Client: The target is VapC, a bacterial endonuclease that cuts initiator tRNA. The site is mostly helical, with both charged and hydrophobic side chains, and the binder is a nanobody.

Target sequence: MKLLIDANVLLDVLQNREPHVQSSSVVWKLCETEKAKGYVSALTFANLVYIMRKELEPKKIKETLDALSLIFEFSDFNVSDLTHAAELEWDDFEDALQSVTAERVHADYIITRNVRDFTKSKVVAFTPSELIARI

Starting nanobody: QLQLVESGGGLVQPGGSLRLSCAASGFTFSDVSMAWVRQPHGKGLEYIATINSSGSKTYYSDSVKGRFTISRDNAKNTLYLQMNSLKPEDTAMYYCARLAFTDLFGSYYKGQGTQVTVSS

Consultant: Every structure and effect discussed here comes from computation, not from experiment. Residues are numbered sequentially along each chain, without an antibody numbering scheme. Each trial is compared with the current lead, initially the starting nanobody.

Client: What does I51W do?

Consultant: It ranks far lower. Binder I51 only grazes target L70, and with tryptophan the complex cannot be modelled reliably. So slight a contact does not explain the drop.

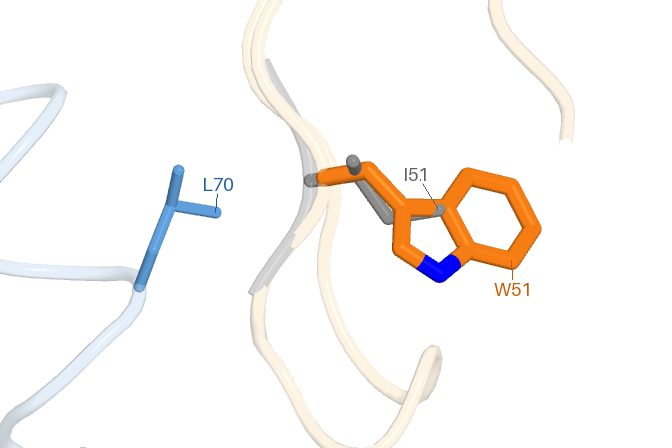
I51W beside target L70, with the old side chain gray, the new one orange and target residues blue. In every panel, a dashed line is a polar contact in that particular model; only those that persist from model to model count as bonds in the text.

Client: And K57M?

Consultant: The predicted effect is strongly negative. Binder K57 hydrogen-bonds to the backbone of target S69 and rests against L70. Methionine's side chain cannot donate that bond, which may matter, but there is no dependable model of the variant to inspect.

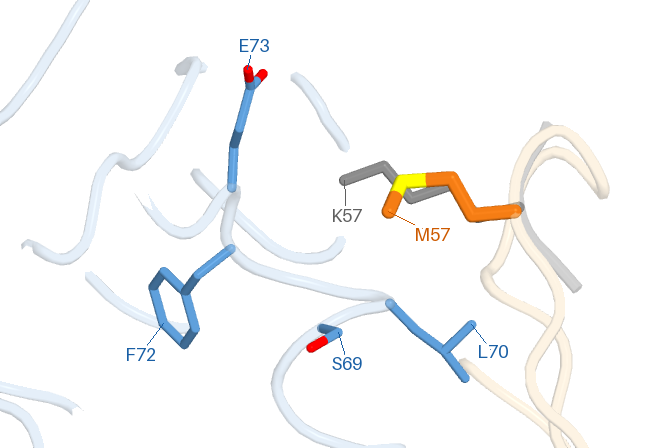
K57M with target S69, L70, F72 and E73.

Client: What about T102I with F105W?

Consultant: The pair is predicted to be very damaging. Binder T102 skims target V13 through N16, while F105 lies against target E63, T64 and A67. With both enlarged, the nanobody has no reliable placement, and neither change can be blamed alone.

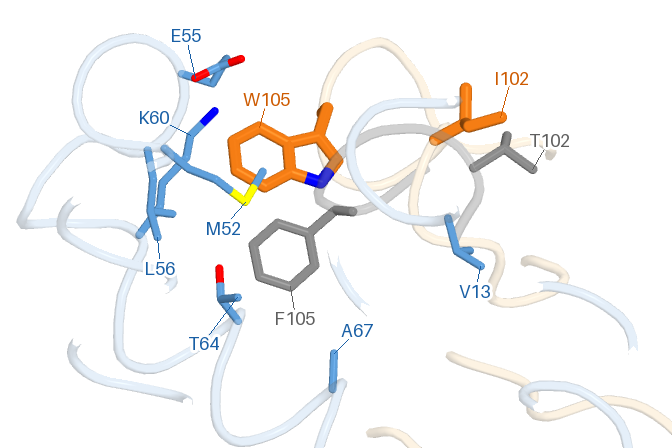
F105W and T102I laid onto the earlier design's pose, with target residues including V13, T64 and A67.

Client: How does L104P fare?

Consultant: It ranks lower. Binder L104 makes a backbone-to-backbone hydrogen bond with target L14 and contacts M52 and E55. Proline just leans on L14. It lacks a backbone NH and restricts the loop's shape, either of which could account for the loss.

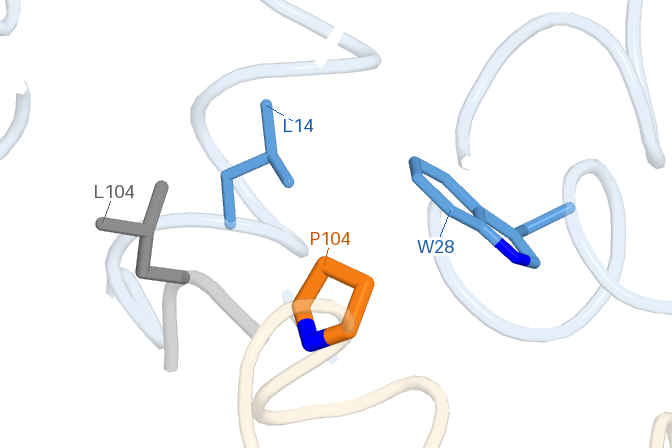
L104P near target L14 and W28, with the old binder laid onto the new pose.

Client: And L104S at the same position?

Consultant: It is predicted to be tolerated, and the current lead stays. Serine keeps the backbone bond to target L14 but gives up M52 and E55. Nearby, binder T102 reaches target N16 and binder D103 bonds to the backbone of target V13, while some packing on target L70 disappears. Leucine's side chain appears dispensable.

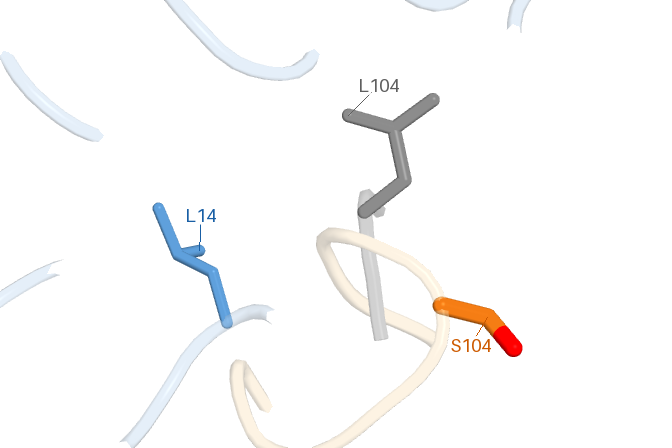
L104S near target L14, with the old binder laid onto the new pose.

Client: What happens with S33T?

Consultant: It ranks higher and becomes the current lead. Like serine, threonine hydrogen-bonds to target E32 through both backbone and side chain. Elsewhere, binder Y59 trades packing on target S69 and L70 for hydrogen bonds to K62 and D66, and binder K57 loses its bond to target S69. The added methyl may steady the hydroxyl, though the local contacts alone do not explain the gain.

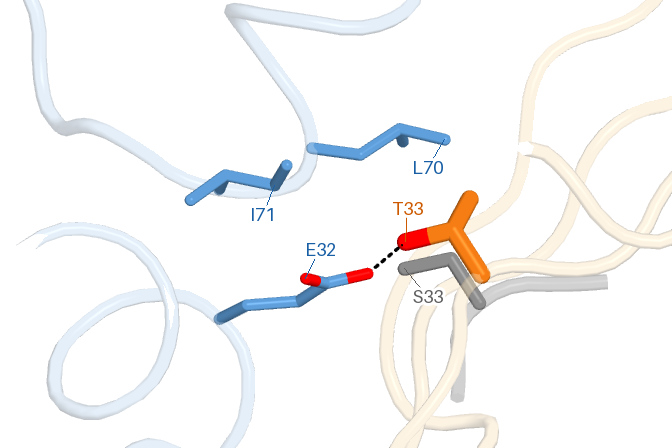
S33T with target E32, L70 and I71.

Client: What about S53T?

Consultant: This change is predicted to strengthen binding and is carried forward. Binder T53 retains serine's hydrogen bond to the backbone of target E32 and now also packs against that residue. The methyl seems to add contact without costing the polar interaction.

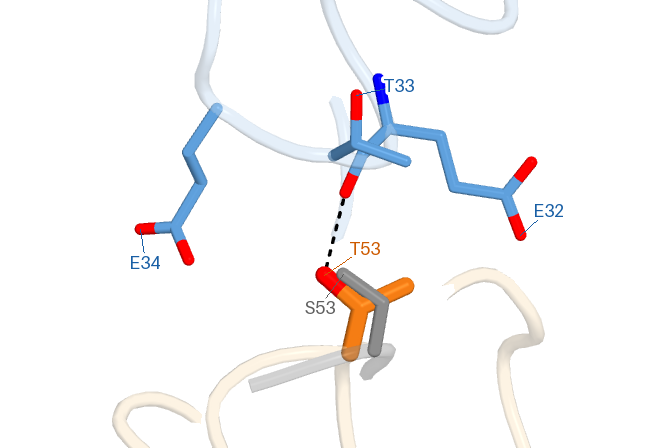
S53T with target E32, T33 and E34.

Client: How do T33M and F101L do together?

Consultant: They rank far lower. Binder M33 touches target E32, L70 and I71 but forfeits both hydrogen bonds to E32. Binder F101 spans target W28, A67 and I71, whereas leucine reaches only S25 and W28. A new salt bridge from binder K57 to target E73 does not compensate. Either change, or both, could be responsible.

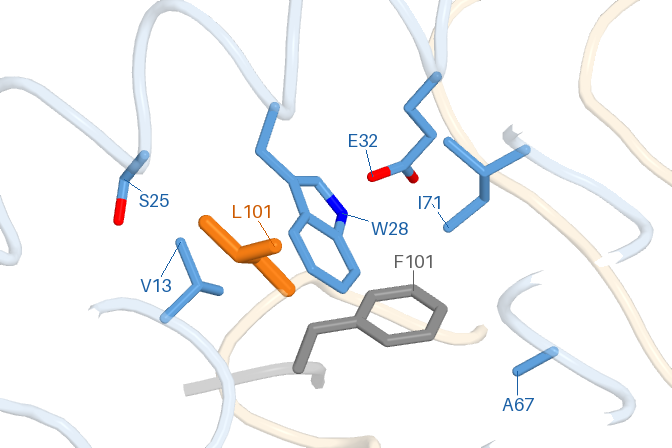
F101L with target residues including S25, W28, A67 and I71.

Client: And G106L?

Consultant: The predicted effect is positive, so it joins the current lead. Binder G106 hardly reaches target K60. Leucine bonds to K60 through its backbone and lies along target E63, T64 and A67, while binder F101 picks up target L14. The benefit plausibly comes from covering helix surface with a side chain where glycine has none.

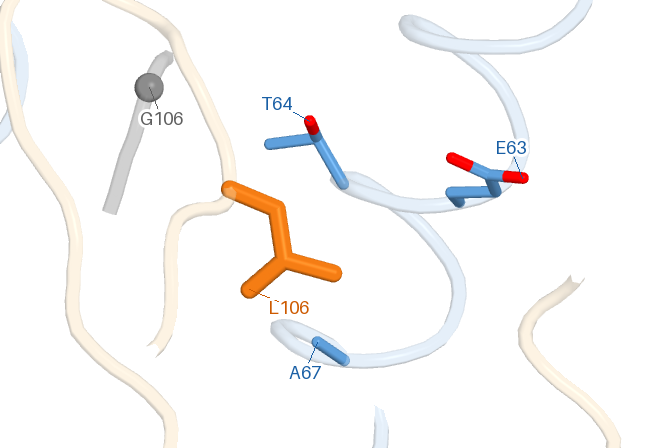
G106L near target E63, T64 and A67, with the old binder laid onto the new pose.

Client: What does T33Y do?

Consultant: It is predicted to weaken binding greatly. Tyrosine bonds to the backbones of target E32 and L70 and adds packing, but threonine's original pair of bonds goes. Binder T53 also loses its hold on E32, and binder D31 parts from target T33. The large ring probably pushes its neighbours off the target.

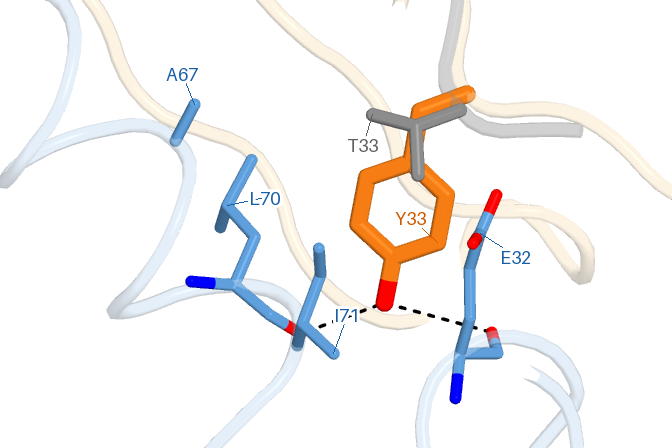
T33Y with target E32, A67, L70 and I71.

Client: How about V32N?

Consultant: It ranks about level and is not kept. Binder V32 brushes target E32, and asparagine only brushes K29 and E32. Binder T53 gains contact with target T33, while binder L106 loses its bond to target K60. Position 32 seems peripheral.

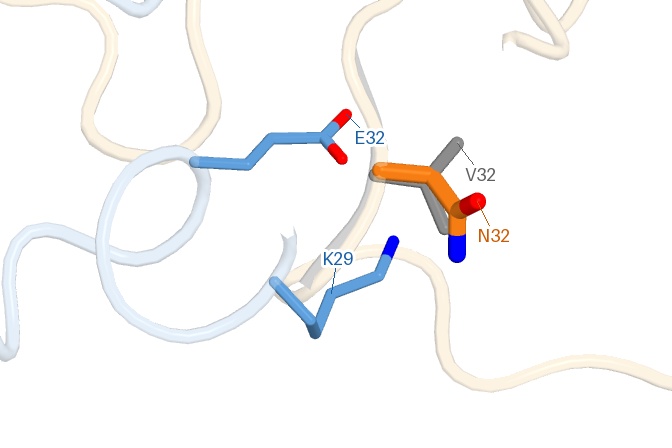
V32N with target K29 and E32.

Client: And T33H?

Consultant: The predicted effect is strongly negative. Histidine sits against target E32, L70 and I71 without either of threonine's hydrogen bonds to E32, and binder D31 again loses target T33. Extra bulk here appears a poor substitute for a well-placed hydroxyl.

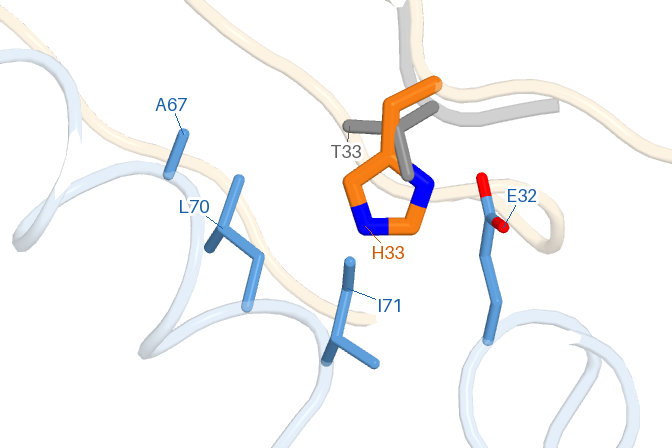
T33H with target E32, A67, L70 and I71.

Client: What comes of S56R?

Consultant: The predicted effect is neutral, leaving the current lead in place. In that lead, binder S56 is only marginally in contact with target E34, and arginine forms a salt bridge with it. The cost of desolvating the charges and ordering a long side chain may cancel the attraction.

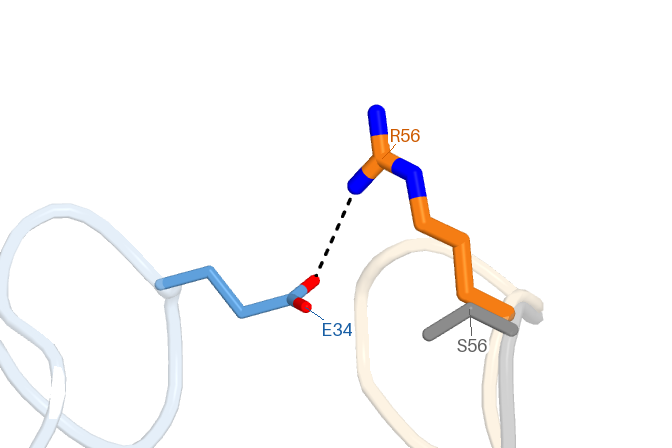
S56R with target E34.

Client: How does L104F compare?

Consultant: It ranks about the same and is not adopted. In the current lead, binder L104 only skims target L14 and L56. Phenylalanine contacts target L14, Q15, M52 and L56, and its backbone bonds to L14, K60 and T64. However, binder F101 loses target L14 and binder L106 loses target E63, so the loop may just be redistributing its grip.

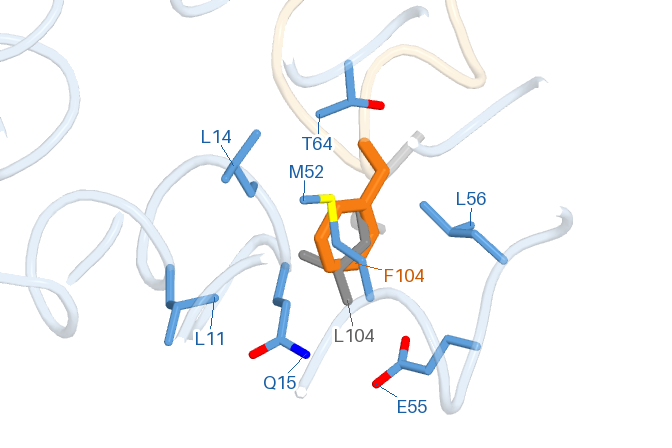
L104F with target residues including L14, Q15, M52 and L56.

Client: What about D31W?

Consultant: It is predicted to be tolerated, with no gain, so binder D31 stays. Both residues touch target T33 and bond to target K29 through their backbone. That bond needs no particular side chain, which may be why such different residues perform alike.

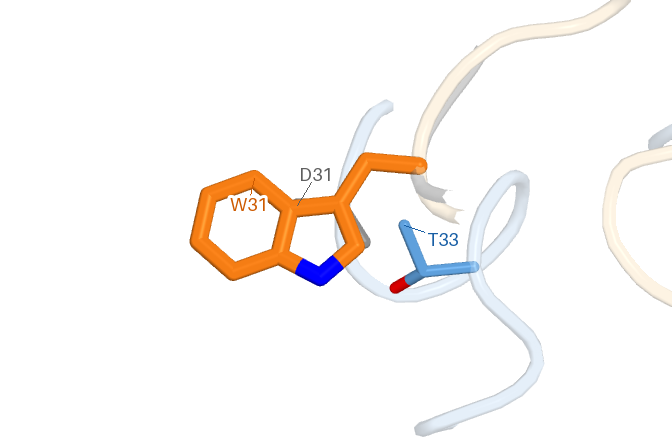
D31W with target T33.

Client: And V32Y with L104N?

Consultant: The pair is predicted to be advantageous, and both enter the current lead. Binder Y32 stays at the fringe of target K29 and E32. Binder N104 replaces leucine's glancing contacts with backbone bonds to target L14 and K60. Binder T102, D103 and F105 gain contacts with target N16, V13 and E55 respectively, while binder L106 lets go of target K60 and A67. The differences cluster in this loop, but neither change is tested alone, so the credit belongs to the pair.

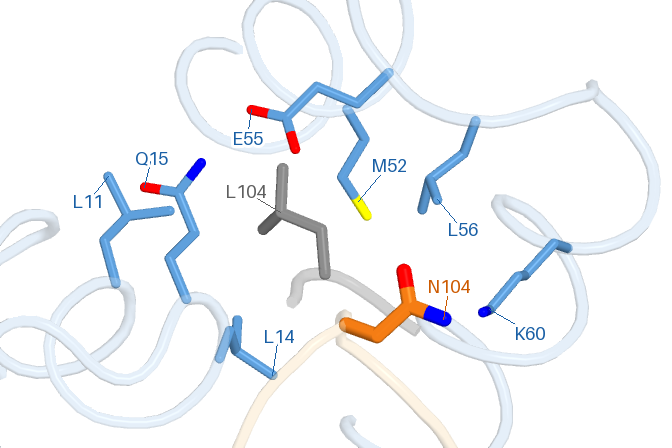
L104N with target residues including L14, Q15, E55 and K60.

Client: What does T33D do?

Consultant: It ranks lower. Aspartate keeps the backbone bond to target E32 but replaces the hydroxyl's bond with a negative charge close to that glutamate. Repulsion probably contributes. Binder T102 and D103 also lose contacts with target N16 and V13, and new bonds to target D66 and S69 do not make up the difference.

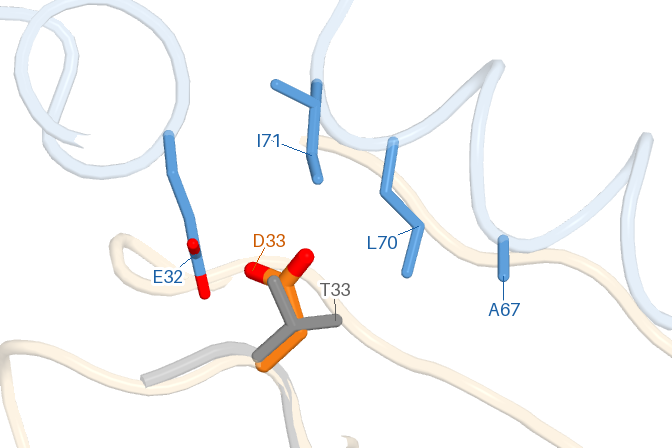
T33D with target E32, A67, L70 and I71.

Client: And S54T?

Consultant: The predicted effect is neutral, and binder S54 stays. Threonine preserves the hydrogen bond to target E34 and adds packing there. Other contacts shift both ways, with binder K57 replacing N52 against target L70, for example, which may leave little net benefit.

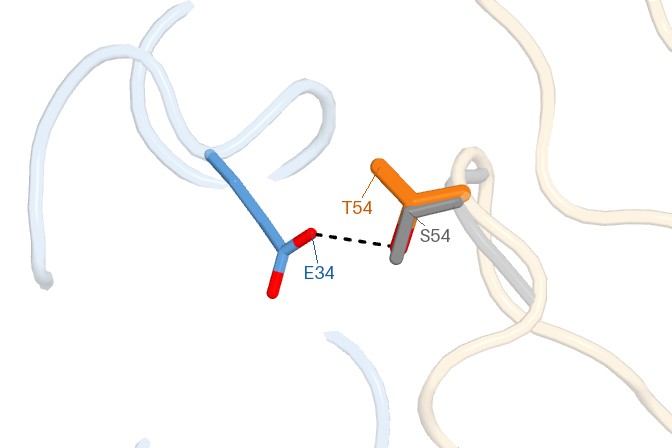
S54T with target E34.

Client: Which design ranks highest overall?

Consultant: The one carrying V32Y, S33T, S53T, L104N and G106L. It ranks far higher than the start, and its interface is predicted with confidence.

Its sequence: QLQLVESGGGLVQPGGSLRLSCAASGFTFSDYTMAWVRQPHGKGLEYIATINTSGSKTYYSDSVKGRFTISRDNAKNTLYLQMNSLKPEDTAMYYCARLAFTDNFLSYYKGQGTQVTVSS

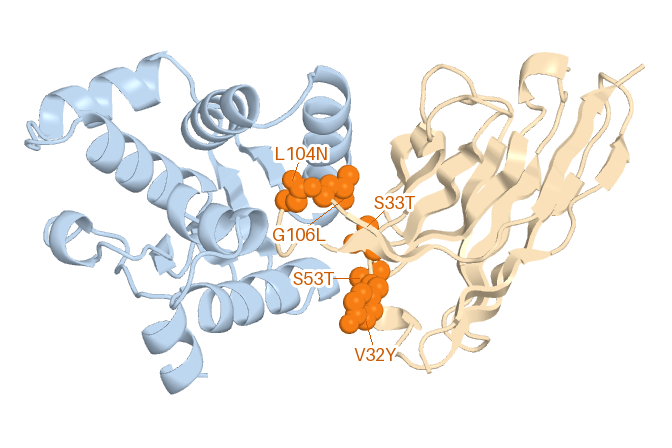
The whole final complex, with the target pale blue, the binder pale orange and side chains that differ from the start as orange spheres.

Client: So what does this target want from a binder?

Consultant: Around target E32 and E34, the predictions favor small hydroxyl side chains: threonine at binder positions 33 and 53, and serine or threonine at 54.

They also favor hydrophobic cover from the long binding loop. In the top design, binder F101 lies against target L14, W28, A67, L68 and I71, and binder F105 against target L14, Q15, M52, E55 and L56, although neither phenylalanine is varied alone. Leucine is preferred over glycine at binder 106, beside target E63 and T64. Binder residues 103 to 105 bond to the backbone of target V13 and L14, and position 104 accepts varied side chains. Outside that loop, binder T50, N52 and Y59 cover target L70.

The predictions argue against bulky or acidic residues at binder 33, proline at 104, tryptophan at 51 and methionine at 57. They also suggest judging a new contact by what it costs its neighbours, since added packing or a salt bridge does not always raise a design's rank.